# Nanobody edits against a bacterial DUF4314 domain-containing protein

Target, a bacterial DUF4314 domain-containing protein (possibly one domain of it): MRNFPSKEVVERLRKMYPEGARIELVSMNDPYTKLIPGDLGTVEFVDAIGTIHVSWDCGSCLGVAYGEDVIRKI

Starting nanobody, numbered sequentially rather than by an antibody scheme: EVQLVESGGGLVQAGGSLRLSCAASGFTVSSSYMGWYRQAPGKQRVVVASIFGEDLADYPDSVKGRFTISRDNAKNTVYLQMNSLKPEDTAVYYCAKLSPFRSYPEHWGQGTQVTVSS

Computed backbone of the complex, before any changes:
């Protein structure tokens, strides 16, 4: 179980990844994911536990865990 | 066995309101991460509300101020109050039990249709 970021970090993530931002997956260490580096998605919102909710172009709803996964804005 | 059963959908005029219910069994809603999603025809399923713990609800900007997620722990039920409905809110609405890891939807309900006429 991962540690949740502080409210201040969550607010910074919300500013960094606003709704509609286009992002690219750089890395995600999840043995069950079908996502691969280079997959593109659109940010929906950042929730209170610091998960970045993404609608991936491939159809996945898998969120991005701040501090564990790496994405970049494009 | 985890089960989620949505109800409360229907046809409503633009500007109207609906309250969706998600009756849960096989787990306790009060200690779970729950979400509401919607899928418009030809579109992918997208999140419209999430609730974590006692008080932590989040929404995308497109529904913020109009939609409210809540729960009734005694009934083990999650609600989505939808106000000021617009035709673009037309979709099948799904309740989901989310993993606290990456907010992954682990279990889905079967969905309830919401149709907003102009």
């Amino acid at each position: 179980m991962r540690n949740f970021p502080s409210k201040e970090v969550v607010e910074r993530l919300r500013k960094m990844y606003p709704e509609g931002a286009r992002i690219e997956l750089v890395s995600m260490n999840d043995p069950y994911t079908k996502l691969i580096p280079g997959d593109l998605g659109t940010v929906e919102f950042v929730d209170a536990i610091g998960t970045i909710h993404v609608s991936w172009d491939c159809g996945s709803c898998l969120g991005v865990a701040y501090g564990e996964d790496v994405i970049r804005k494009i | 066995e985890v089960q989620l059963v949505e109800s409360g959908g229907g046809l409503v005029q633009a500007g109207g309101s609906l309250r969706l219910s998600c009756a849960a069994s096989g787990f306790t809603v009060s200690s779970s991460y729950m979400g509401w999603y919607r899928q418009a025809p030809g579109k992918q399923r997208v999140v419209v509300a999430s609730i974590f713990g006692e008080d932590l609800a989040d929404y995308p900007d497109s529904v913020k101020g109009r939609f409210t997620i809540s729960r009734d722990n005694a009934k083990n039920t999650v609600y989505l109050q939808m106000n000021s409905l617009k035709p673009e809110d037309t979709a099948v609405y799904y309740c989901a039990k989310l993993s606290p890891f990456r907010s992954y939807p682990e279990h889905w309900g079967q969905g309830t249709q919401v149709t907003v006429s102009s």

Every structure and effect on binding described here came from computation, with nothing measured by experiment.

## CDR2 and CDR3 contacts

The first candidate combined Phe52Glu and Asp58Tyr in CDR2. Phe52 had rested against target Phe4 and Ile49. Asp58 had formed a salt bridge with target Arg14, touched Phe45, Asp47 and Ala48, and hydrogen-bonded to the Ala48 backbone. The candidate scored level with its parent, the best design so far, and was set aside. Tyr58 kept all but the salt bridge, while Glu52 sat near the like charge of target Asp47. The separate effects of the edits were unresolved.

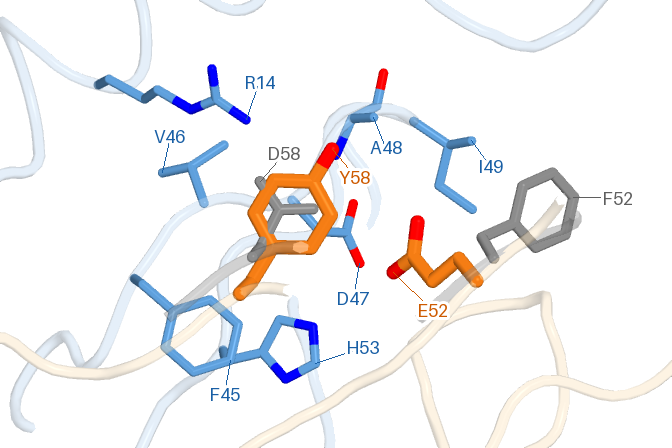
Phe52Glu and Asp58Tyr near target Arg14, Phe45, Asp47 and Ile49, with old side chains gray, new ones orange and target residues blue. Only one of the repeated predictions is pictured each time, with dashes for its possible hydrogen bonds; some don't hold up in repeat predictions, and the text doesn't count them.

Tyr104Arg changed a CDR3 residue that had touched only target Leu62. This candidate was predicted to bind far more tightly and became the parent. Arg104 still met Leu62, and added a salt bridge to target Asp30 and packing against Tyr32. Arginine probably suited the site because its long stem could cover nonpolar surface while its charged tip reached the carboxylate.

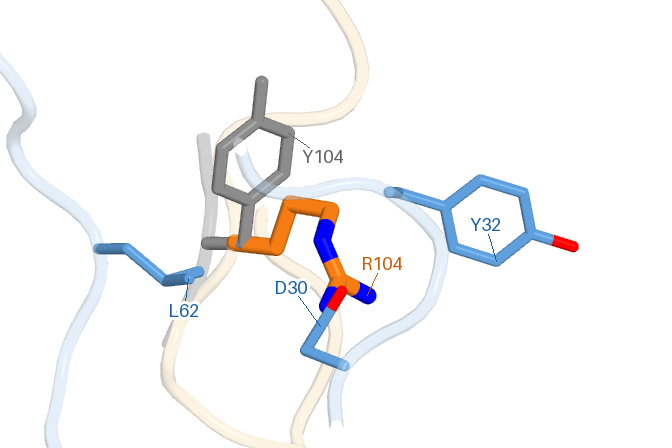
Tyr104Arg with target Asp30, Tyr32 and Leu62.

Pro100Leu replaced a CDR3 proline lying against target Phe4. Predicted binding hardly moved, so the parent stayed. Leucine met the same ring, suggesting that a larger nonpolar side chain had little to add.

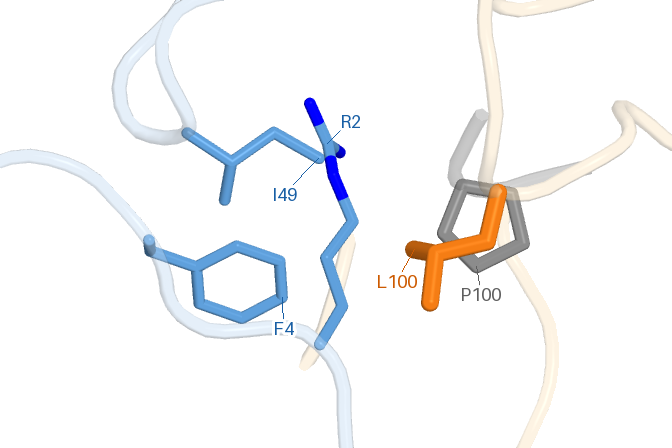
Pro100Leu beside target Arg2, Phe4 and Ile49.

In CDR2, Leu56Asp put a charge where leucine had contacted target Ala48. The result was a comparable predicted binder, and the edit was not kept. Aspartate preserved the contact, which apparently did not require a hydrophobic side chain.

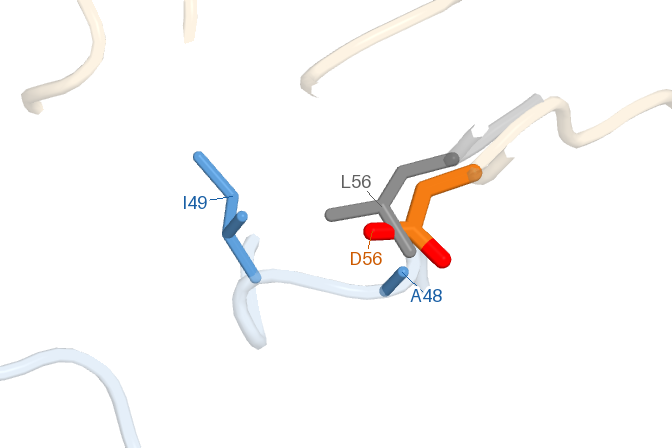
Leu56Asp near target Ala48 and Ile49.

Asp58Ile and Ser103Arg came together. Asp58 had paired with target Arg14 and bonded to the Ala48 backbone, while Ser103 had hydrogen-bonded to target Thr51 and His53. By the model, the candidate was far less likely to bind, and it was dropped. It could not be placed reliably on the target, so its contacts were unknown. Lost polar bonds at position 58 or crowding at 103 were both plausible causes.

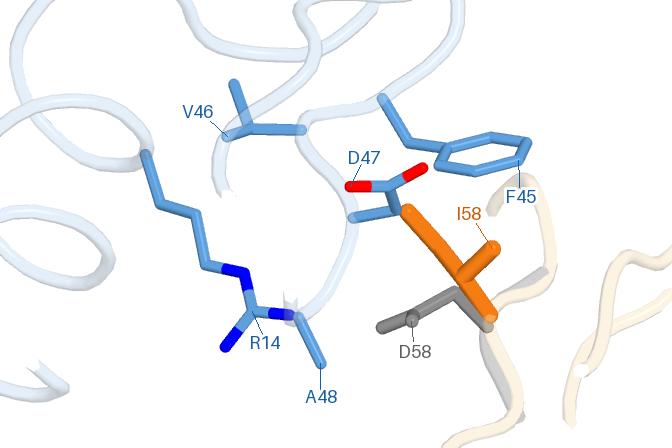
Asp58Ile, with the variant overlaid on the parent's pose, near target Arg14, Phe45, Asp47 and Ala48.

Pro105Asp altered a CDR3 residue that had only grazed target Cys61. It brought no clear predicted gain or loss and was not retained. Asp105 found no stable partner, consistent with a position at the edge of the interface.

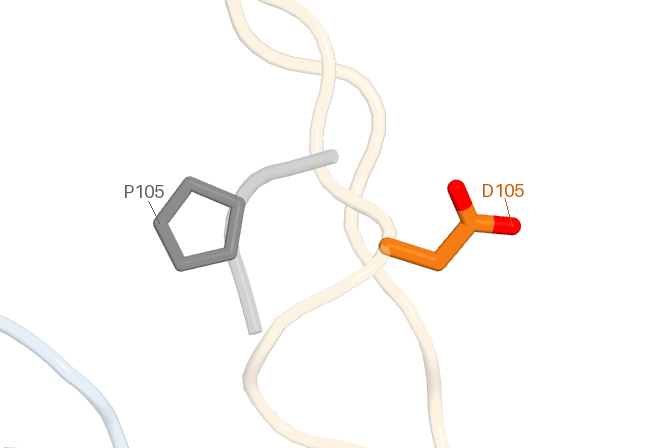
Pro105Asp, with the parent overlaid on the new pose and no target residue near enough to draw.

## Around target Asp30 and Leu62

Arg104Lys kept the positive charge of the residue that had engaged target Asp30, Tyr32 and Leu62. The candidate scored far below the parent and was discarded. Lysine held only the Leu62 contact. Charge alone thus seemed insufficient, and arginine's longer reach and flat guanidinium group probably allowed it to meet Asp30 and Tyr32 together.

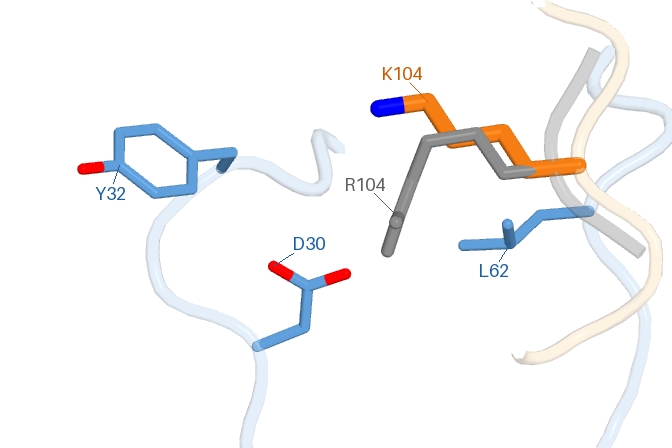
Arg104Lys with target Asp30, Tyr32 and Leu62.

Arg102Leu replaced the other CDR3 arginine. It had formed salt bridges with target Asp30 and Asp69, lain against Met28 and Leu62, and shared a backbone-to-backbone hydrogen bond with Gly63. The candidate was predicted to bind more weakly, so arginine stayed. Leucine merely brushed target Asn29, Asp30 and Leu62, presumably too short and nonpolar for this acidic patch.

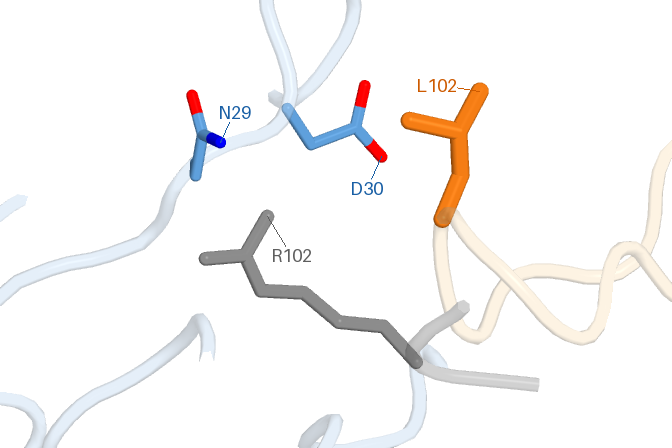
Arg102Leu near target Asn29 and Asp30, with the parent overlaid on the new pose.

## Around target Phe45, Asp47 and Ile49

Ser50His and Tyr59Ile changed two CDR2 residues. Both had lightly touched target Phe45, and Ser50 had also skimmed target Asp47 and His53. A large predicted loss followed, and neither edit was kept. His50 pressed against Asp47 and His53, while Ile59 made no lasting contact. Binder Tyr33 and Gln44 lost hydrogen bonds to target His53 and the Trp56 backbone, respectively. The bulkier histidine may have shifted the fit, but its effect was not isolated.

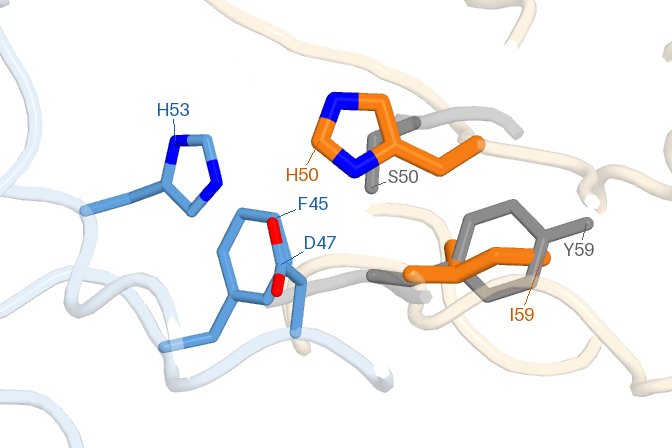
Ser50His and Tyr59Ile beside target Phe45, Asp47 and His53.

Pro100Trp was paired with Arg104Met. Pro100 had touched target Phe4, and Arg104 had reached target Asp30, Tyr32 and Leu62. This was a much poorer predicted binder, and the parent stood. Tryptophan kept the Phe4 contact, but methionine retained only Leu62. The resemblance to Arg104Lys pointed to position 104, although a cost from tryptophan could not be excluded.

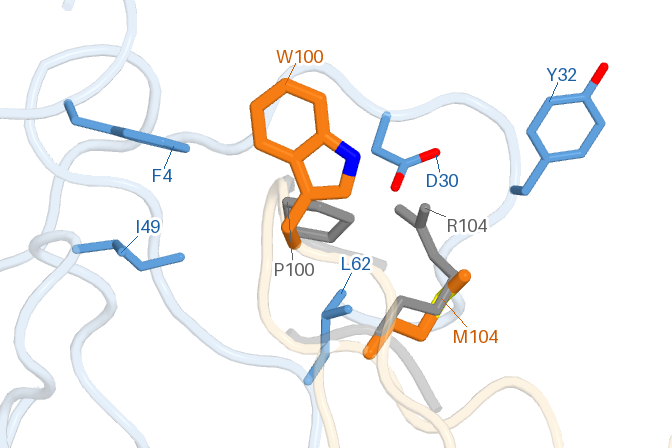
Pro100Trp and Arg104Met with target Phe4, Asp30, Tyr32 and Leu62.

In CDR1, Tyr33Leu replaced a residue that had hydrogen-bonded to target Asp47 and His53 and leaned on Ile49. It scored below the parent and was dropped. Leucine kept the Ile49 contact without the hydrogen bonds, and binder Arg102 lost its backbone bond to target Gly63. Tyrosine's ring and hydroxyl probably offered a fit that leucine could not reproduce.

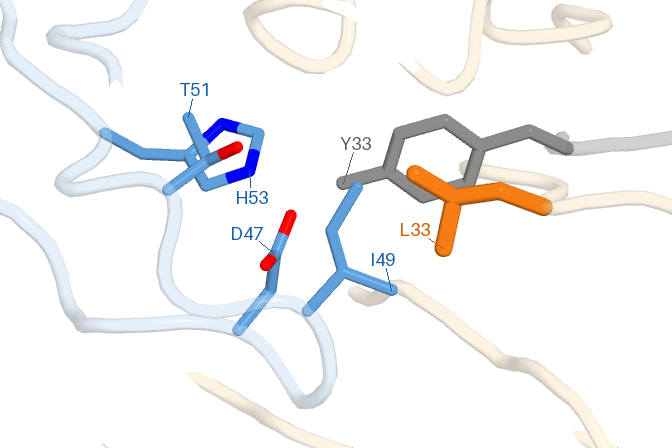
Tyr33Leu among target Asp47, Ile49, Thr51 and His53.

Phe52Asp removed the CDR2 ring that had lain against target Phe4 and Ile49. The candidate was predicted to bind more tightly and became the parent, carrying Arg104 with it. Asp52 only grazed Ile49, and binder Tyr33 lost its bonds to target Asp47 and His53, so the contacts did not explain the gain. Glutamate here had brought no gain alongside Asp58Tyr, leaving any general preference for negative charge unproven.

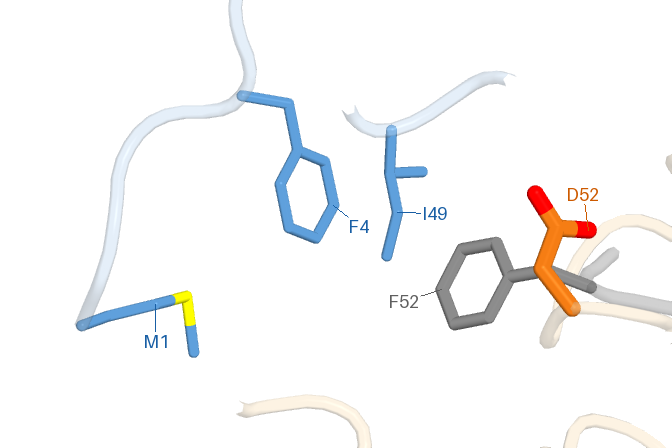
Phe52Asp near target Met1, Phe4 and Ile49.

## The middle of CDR3 and the CDR2 flank

Arg102Thr shortened the side chain that had spanned target Asp30 and Asp69 and touched Met28, Leu62 and Gly63. Predicted binding was far weaker, and the edit was rejected. Thr102 contacted target Ala65 and made a backbone hydrogen bond to Thr51. These apparently could not replace arginine's salt bridges and broad packing.

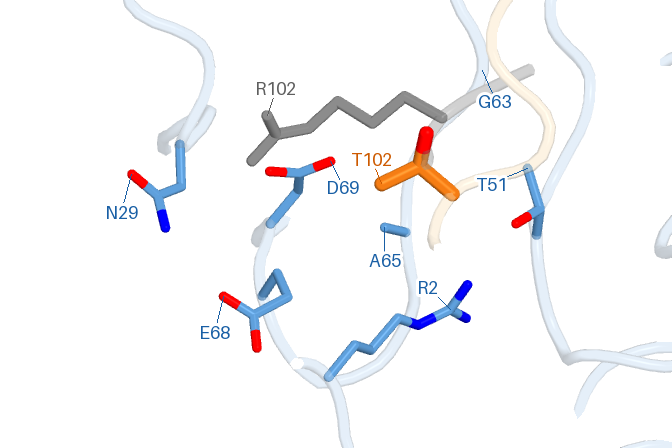
Arg102Thr with target Thr51, Gly63, Ala65 and Asp69.

Asp58Glu came with Pro100Ala. In this parent, Asp58 had paired with target Arg14, touched Phe45 and Asp47, and bonded to the Ala48 backbone, while Pro100 had only skimmed target Arg2, Ile49 and Thr51. The candidate was a poorer predicted binder and was not kept. Glu58 preserved the salt bridge and packing but lost the backbone bond, and Ala100 remained peripheral. Glutamate's extra length may have spoiled that bond, though neither edit was tested alone.

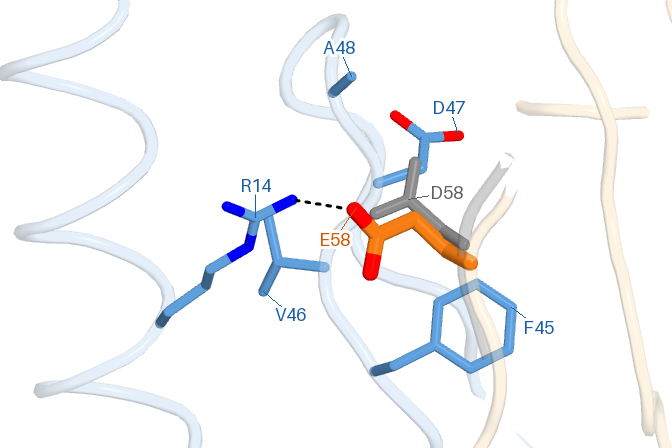
Asp58Glu beside target Arg14, Phe45, Asp47 and Ala48.

Phe101Leu and Ser103Ala changed the residues flanking binder Arg102. Phe101 had contacted target Arg2, Ala65 and Glu68, and Ser103 had hydrogen-bonded to target His53. The candidate scored above the parent and replaced it. Leu101 only brushed target Ala65, as Ala103 did Thr51 and His53, while binder Tyr33 regained its bonds to target Asp47 and His53. The smaller side chains may have let Tyr33 settle, but the gain could be assigned only to the pair.

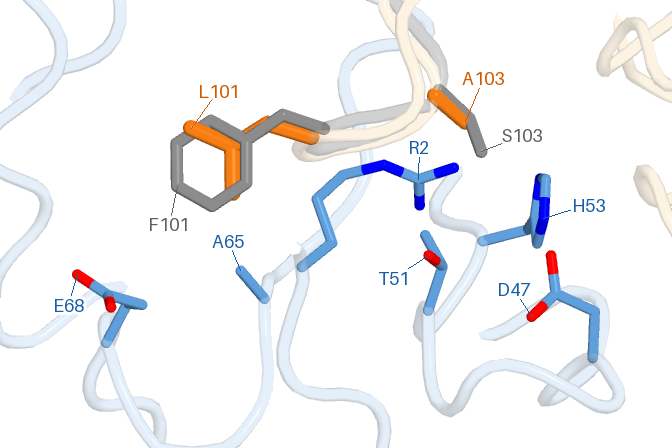
Phe101Leu and Ser103Ala with target Arg2, Asp47, Thr51, His53, Ala65 and Glu68.

Leu56Gly was combined with Arg102Lys. Leu56 had touched target Ala48, and Arg102 had bridged target Asp30 and Asp69 beside Met28. The model rated this candidate less likely to bind, and the parent stayed. Gly56 made no stable contact. Lys102 kept the Asp69 salt bridge and the backbone bond to target Gly63, and added a bond to the Asn29 backbone, but lost the Asp30 salt bridge and Met28 contact. Lysine probably could not serve both carboxylates, although glycine may also have contributed to the loss.

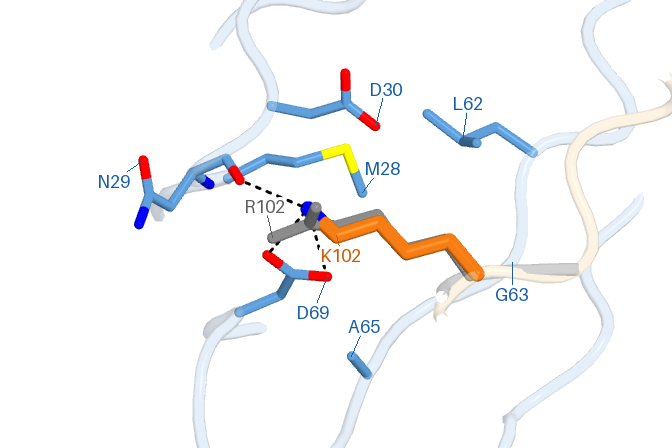
Arg102Lys among target Met28, Asn29, Asp30, Gly63 and Asp69.

## The whole interface

The best design carried Tyr104Arg, Phe52Asp, Phe101Leu and Ser103Ala. It was a far better predicted binder than the starting nanobody, with a confidently modelled interface.

Final sequence: EVQLVESGGGLVQAGGSLRLSCAASGFTVSSSYMGWYRQAPGKQRVVVASIDGEDLADYPDSVKGRFTISRDNAKNTVYLQMNSLKPEDTAVYYCAKLSPLRARPEHWGQGTQVTVSS

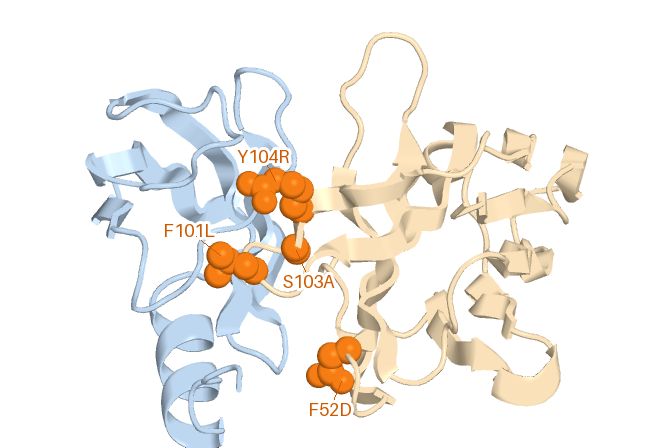
The final complex, with the target pale blue, the binder pale orange and side chains that differ from the start as orange spheres.

The predictions most clearly favored arginine at binder positions 102 and 104. Arg102 bridged target Asp30 and Asp69, while Arg104 shared Asp30 and lay against target Tyr32 and Leu62. They also favored binder Tyr33 for reaching target Asp47, Ile49, Thr51 and His53. Binder Asp58 suited target Arg14 and the Ala48 backbone, though it was changed only in paired edits and tyrosine was tolerated in one. Framework residues Tyr37, Gln44, Val46, Val47, Pro60 and Asp61 also met the target but were never varied.

Around these contacts, the model preferred smaller side chains in the binder: aspartate at 52, and leucine at 101 together with alanine at 103. Single edits at 56, 100 and 105 made little difference. The predictions argued against replacing either arginine, even with lysine, or exchanging Tyr33 for leucine. Less certainly, since the evidence came from paired edits, they discouraged added bulk at 50 or 103 and changes at 58 that gave up the bond to the target's Ala48 backbone.